# Mutating a nanobody against a RelE/ParE family toxin

The target was a type II toxin-antitoxin system RelE/ParE family toxin.

Target sequence: MVNQGHQSIPSWIVVFSDETVLQEFNSIPIDLQASLTHVIEMIQDLGLTAVGMPYVKHVEEELWELRARAKSGIARGLYVTRSGRRVFILRVIHKKTQKLRRSDIDIARERARRVPG

Starting nanobody, numbered sequentially along the chain: DVQLVESGGGLVQAGGSLRVSCAASGRTFVPAAMGWFRQAPGKEREFVAAIMRVLNKTYYADSVKGRFTISRDSAKNTVYLQMNSLKPEDTAVYYCAARESFSTRPGYRLSDYDYWGQGTQVTVSS

Folding the sequences together gives this model.
């Protein structure tokens, strides 16, 4: 975490909910890994409320998605927020289309049940 | 809470090998990075090695490159430091550290880590 003379900005942290999600991230194309990393760093540096479309989008109930684009297509990181300014990434997928499958949403919802808080 | 517990320290002859390990226990989460630092008597704690779970990259201090290898157990939140060709100047307390939040920085600084272990003594005799 770096304070570079900005006004007090709440610190947000982004974490992967388990090793499976981390492996999903490590398996998408490198350019998408880089683009999604940039979005995550913006959330941590600027705060989730300062980051909006096209980088985040509501999915359903508590579930949201991070979106990143690169030459290889679109990466999506399904996430929930928890108290203490924490973002838990629950699923990382590489899609060539905009539409999420119900199965991806269901997986993320199941994983959400296991995160703290 | 999260606890880091080092083990595997001891006394070893110069030129020998030793493997230390660090297990994370407590609240379930995947640390973004884990690392090893060491502190010799009268010196400041210094970086030894780090492993980033994002991009699965490893980093080493120049003084240990080619002799030390950091690795992790894919089934556990455990990291290892394999120390080969040990020298008396490697004598130190070795500390495990973990970073919770996502980062692509290698974690060379003490301030890059959120959790610390109690340390394990490694003594290399000549």

All structures and binding effects here were predicted by computation, not measured.

## F102E

The binder's Phe102, in CDR3, lay against target Phe16, Phe25, Thr37 and Ile40, with backbone hydrogen bonds to Val14 and Gln44. With glutamate, predicted binding weakened greatly relative to the starting sequence, which remained the working design. No reliable pose emerged, probably because a charge cannot replace an aromatic ring in a largely hydrophobic site.

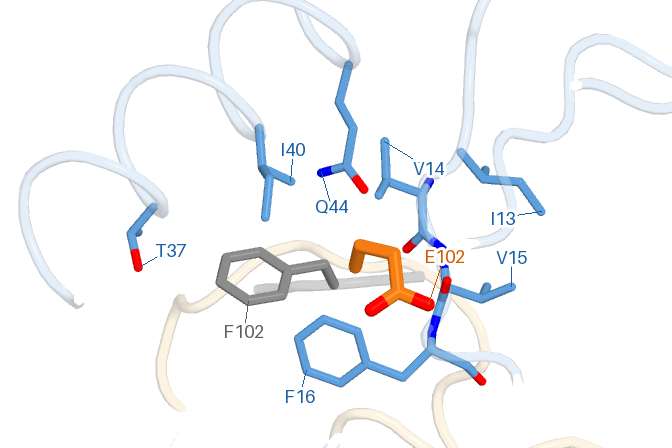
F102E overlaid on the earlier pose, with the old side chain gray, the new one orange, and target Ile13, Val14, Val15, Phe16, Thr37, Ile40 and Gln44 blue. Here and below, any dashes link polar atoms that lie close in one sampled model; the text follows the consensus of the predictions, so the two can differ.

## L110P

Leu110, in CDR3, had no lasting target contact. The proline variant's affinity was estimated to be lower than the working design's. Its placement was uncertain; proline restricts the backbone and may have distorted the loop.

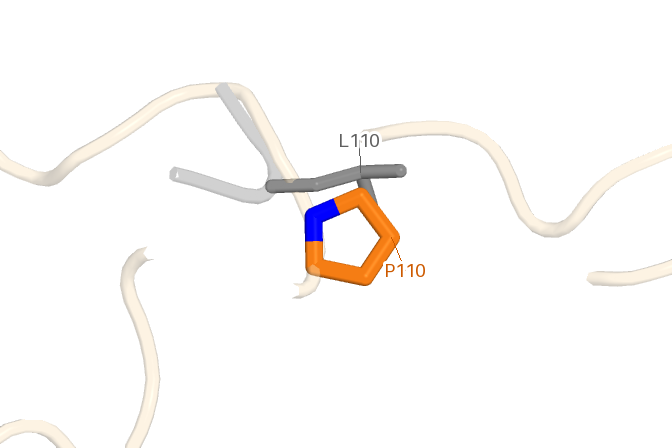
L110P, with no target residue near enough to draw.

## R105T

Arg105, in CDR3, also lacked a steady partner on the target. Threonine was predicted to reduce affinity sharply. No dependable pose was found, and the contacts did not explain the loss.

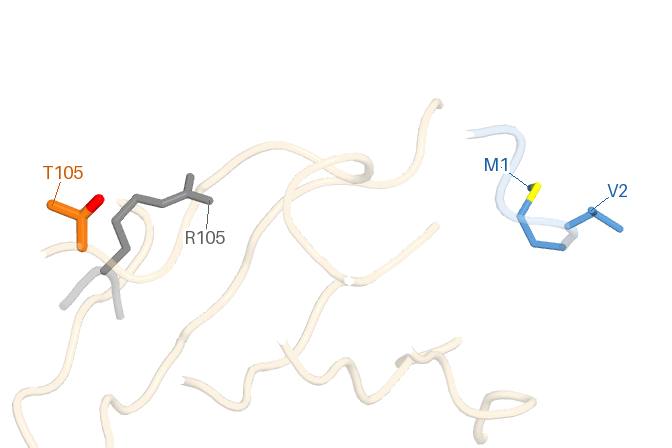
R105T with target Met1 and Val2.

## S101A

Ser101, in CDR3, rested on target Ile13. With alanine, predicted binding improved, and this variant became the working design. Ala101 kept that contact, and a methyl probably suited the nonpolar neighbor better than a hydroxyl. Elsewhere, binder Glu100 gained a salt bridge to target Arg86, while binder Arg53 left target Leu22.

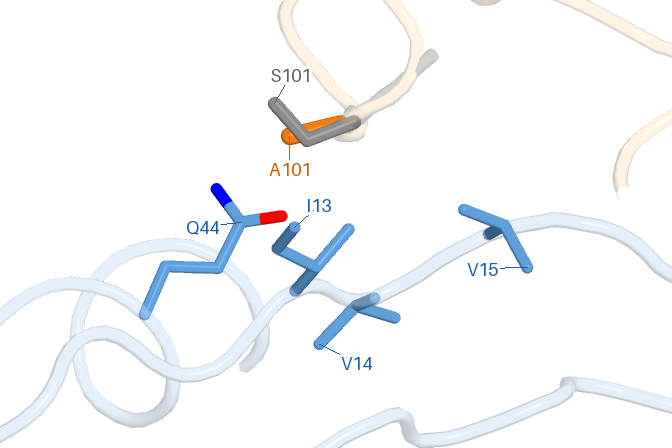
S101A with target Ile13, Val14, Val15 and Gln44.

## E100R

Glu100, in CDR3, touched target Ile13 and Val15 and paired with Arg86. The arginine variant's estimated affinity fell far below the working design's. It had no convincing pose, plausibly because reversing the charge turned a salt bridge into repulsion.

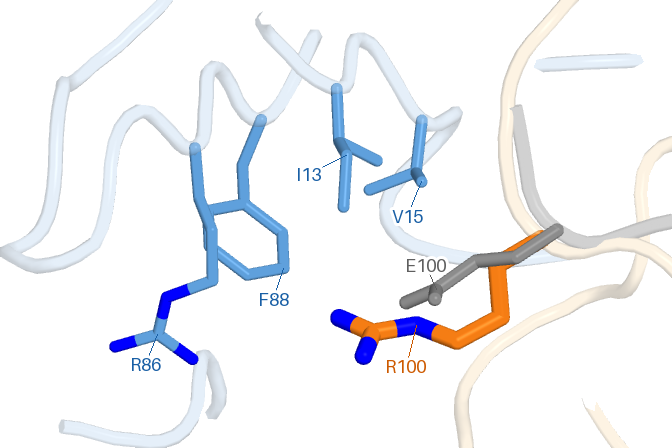
E100R with target Ile13, Val15, Arg86 and Phe88.

## R105K

Binder Arg105 still had no persistent target contact. Lysine was predicted to be roughly neutral for affinity and was not adopted. It found no steady partner either. Given the threonine result, length or positive charge may have mattered here indirectly.

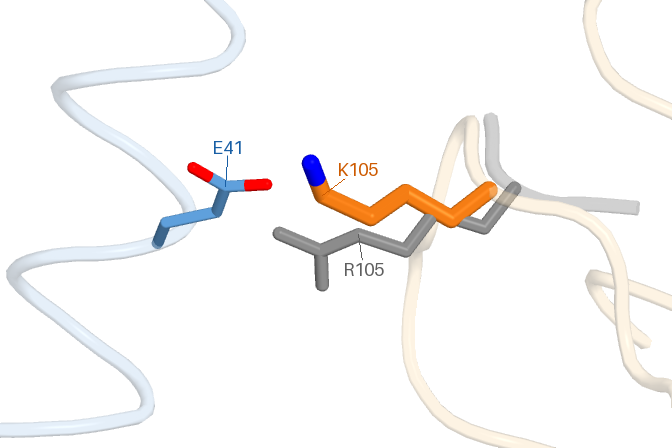
R105K with target Glu41.

## A32V

Ala32, in CDR1, made no consistent contact with the target. With valine, modelled binding improved greatly, and the mutation was carried forward. Val32 reached target Phe16, as did binder Val30, and binder Arg53 regained target Leu22. The larger side chain probably filled a hydrophobic gap, outweighing the contacts lost by binder Arg27 and Glu100 with target Pro116 and Ile13, respectively.

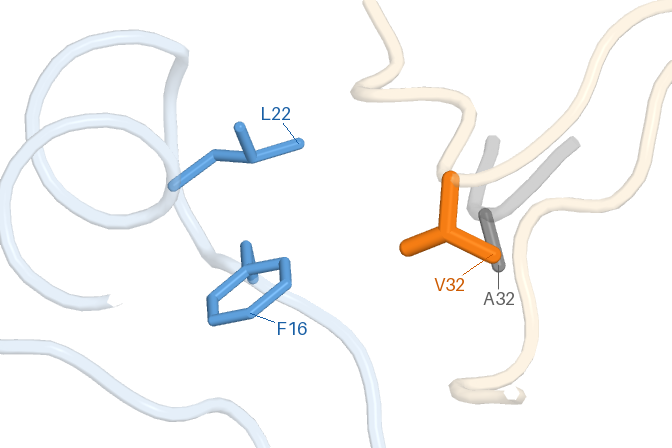
A32V with target Phe16 and Leu22.

## T104G

Thr104, in CDR3, only grazed target Thr37 and Glu41. The glycine variant's computed affinity was lower than the working design's. Gly104 made a backbone hydrogen bond to target Glu41, but the salt bridge from binder Arg72 to target Glu19 disappeared. Added loop flexibility may also have been costly.

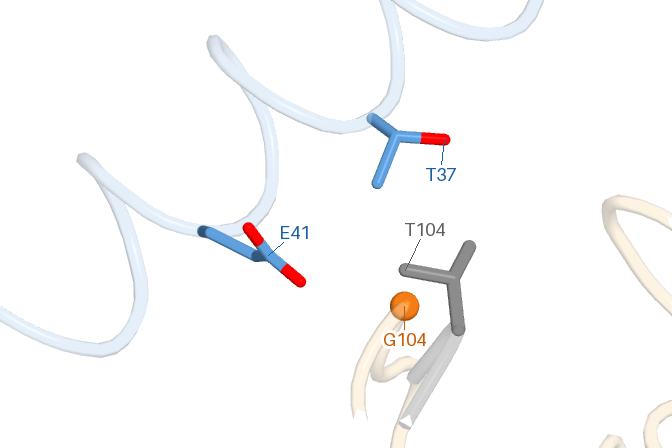
T104G with target Thr37 and Glu41.

## V30D

Val30, in CDR1, nestled against target Phe16, Asp18, Glu19 and Leu22. Aspartate was predicted to reduce affinity severely. The variant could not be placed reliably; a carboxylate likely suited neither the hydrophobic neighbors nor the acidic ones.

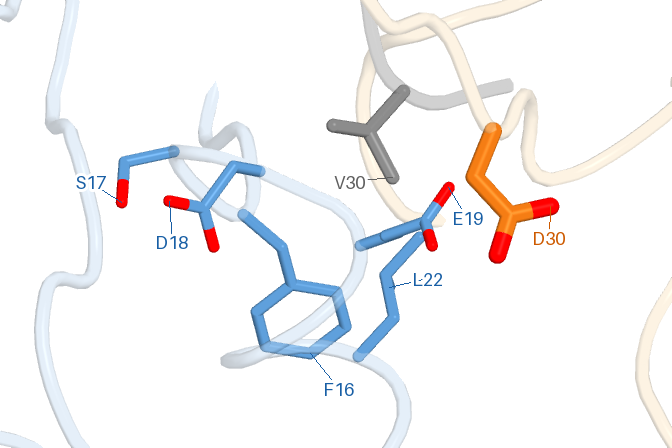
V30D with target Phe16, Ser17, Asp18, Glu19 and Leu22.

## T104K

Binder Thr104 lightly brushed target Thr37 and Glu41. With lysine, predicted binding weakened. Lys104 leaned on both residues but formed no salt bridge. Since glycine also fared worse, threonine's compact, branched side chain may have helped shape the loop.

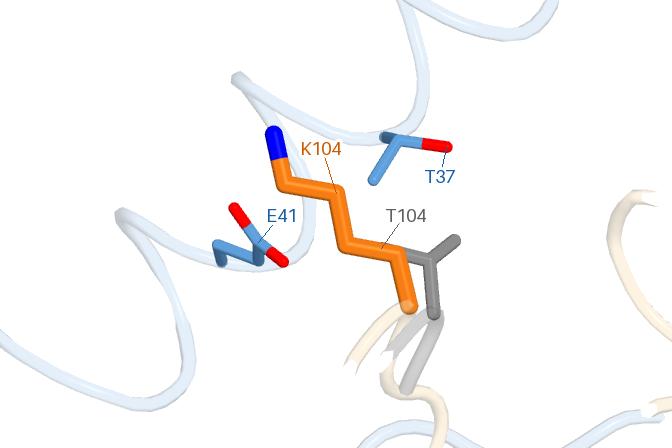
T104K with target Thr37 and Glu41.

## R53L

Arg53, in CDR2, formed a salt bridge with target Glu19, touched Leu22 and made a backbone hydrogen bond to Asn26. The leucine variant's affinity was estimated to be higher, making it the working design.

Leu53 gave up the salt bridge but kept the other interactions. Target Leu22 traded binder Val30 for Val54, and binder Leu55 gained a backbone hydrogen bond to target Asn26. Nonpolar packing on this helix was probably worth more than the charge pair, especially with binder Arg72 available to partner target Glu19.

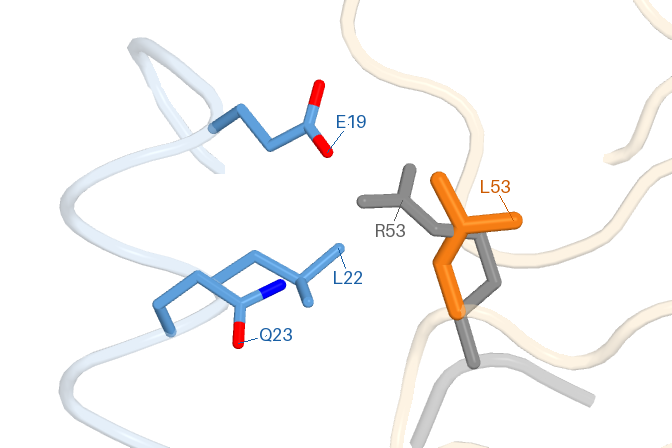
R53L with target Glu19, Leu22 and Gln23.

## K57R

Lys57, in CDR2, had no regular target contact. Arginine was predicted to leave affinity about the same and was not kept. It likewise stayed clear of the target and preserved the charge, which may explain the tolerance, although binder Val54 lost contact with target Phe16.

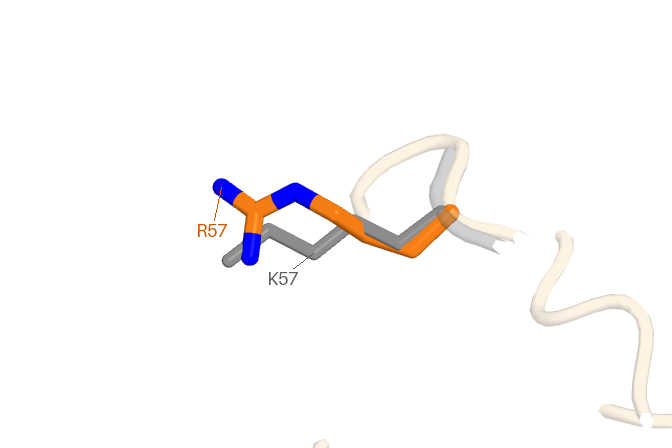
K57R, with no target residue near enough to draw.

## V30F

Binder Val30 now sat against target Phe16, Asp18 and Glu19. With phenylalanine, computed binding weakened. Phe30 formed a backbone-to-backbone hydrogen bond with target Phe16 and touched Asp18, Glu19 and Leu22, while binder Leu55 and Glu100 reached target Phe25 and Ile13, respectively. These gains did not explain the decline. Together with the aspartate trial, it suggested a site suited to a modest nonpolar side chain.

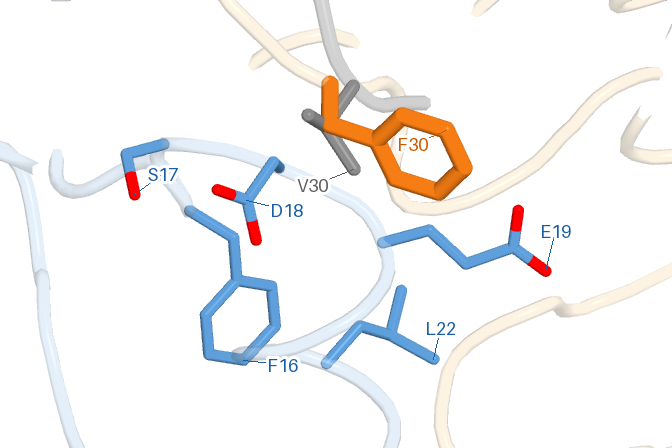
V30F with target Phe16, Ser17, Asp18, Glu19 and Leu22.

## L55I

Leu55, in CDR2, touched target Gln33 and made a backbone hydrogen bond to Asn26. The isoleucine variant's estimated affinity was below the working design's. Ile55 held neither contact, binder Leu53 lost target Leu22 and Asn26, and binder Val54 lost target Phe16. Branching closer to the backbone may have shifted the whole loop.

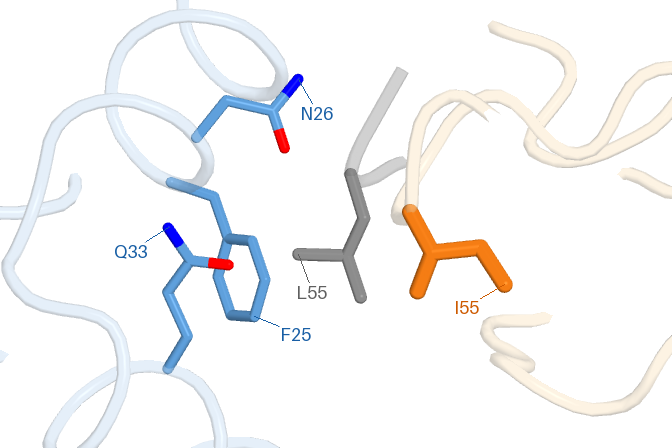
L55I with target Phe25, Asn26 and Gln33.

## R27Y

Arg27, in CDR1, lay near another positive charge, target Arg86. Tyrosine was predicted to reduce affinity. Tyr27 found no lasting partner, and the interface rearranged: binder Thr28 met target Pro116, binder Phe29 replaced Glu100 on target Val15, and binder Val30 exchanged packing on target Phe16 for a backbone hydrogen bond. This shift may have cost more than removing the repulsion saved.

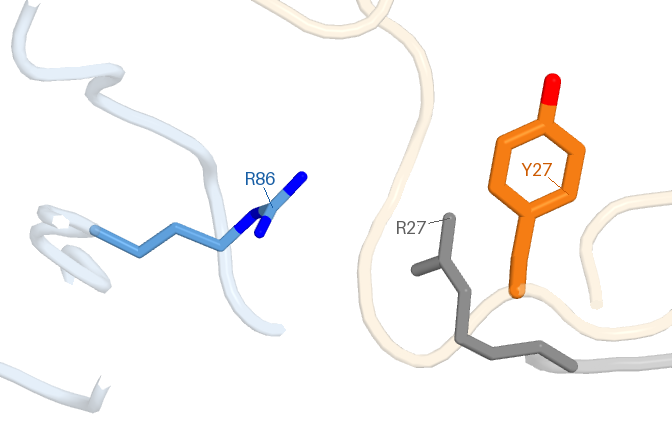
R27Y with target Arg86.

## L53A

Binder Leu53 rested on target Leu22 and made a backbone hydrogen bond to Asn26. With alanine, predicted binding weakened. Both interactions persisted, and binder Ser74 reached target Glu19, but a methyl probably buried less surface. Leucine seemed to offer bulk that alanine lacked, without arginine's charge.

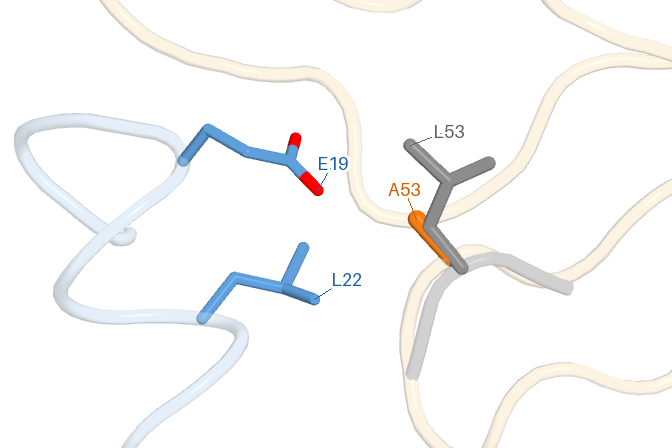
L53A with target Glu19 and Leu22.

## S101A+A32V+R53L

The best design combined these mutations. It was predicted to bind far better than the starting nanobody, with a confidently modelled interface.

Final sequence: DVQLVESGGGLVQAGGSLRVSCAASGRTFVPVAMGWFRQAPGKEREFVAAIMLVLNKTYYADSVKGRFTISRDSAKNTVYLQMNSLKPEDTAVYYCAAREAFSTRPGYRLSDYDYWGQGTQVTVSS

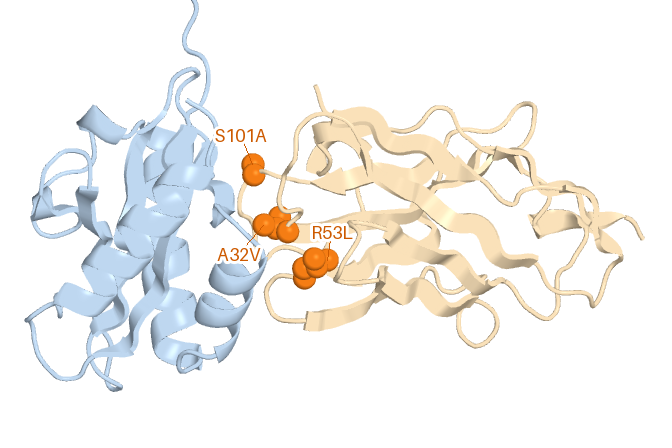
The final complex, with the target pale blue, the binder pale orange and the side chains of S101A+A32V+R53L as orange spheres.

## What the target wanted from a binder

The predictions favored a fitted hydrophobic surface over target Phe16, Leu22 and Phe25. On the binder, this meant aromatic Phe102, compact valines at 30, 32 and 54, and leucine at 53, with Ala101 beside target Ile13. Backbone hydrogen bonds tied binder Phe102 to target Val14 and Gln44, and binder Leu53 and Leu55 to target Asn26. Salt bridges joined binder Glu100 to target Arg86 and framework Arg72 to target Glu19.

The predictions also favored keeping binder Arg27, Thr104 and a long, positive side chain at 105, despite their sparse contacts. They disfavored acids at binder positions 30 and 102, charge reversal at 100, an aromatic ring at 30, alanine at 53, isoleucine at 55 and proline at 110.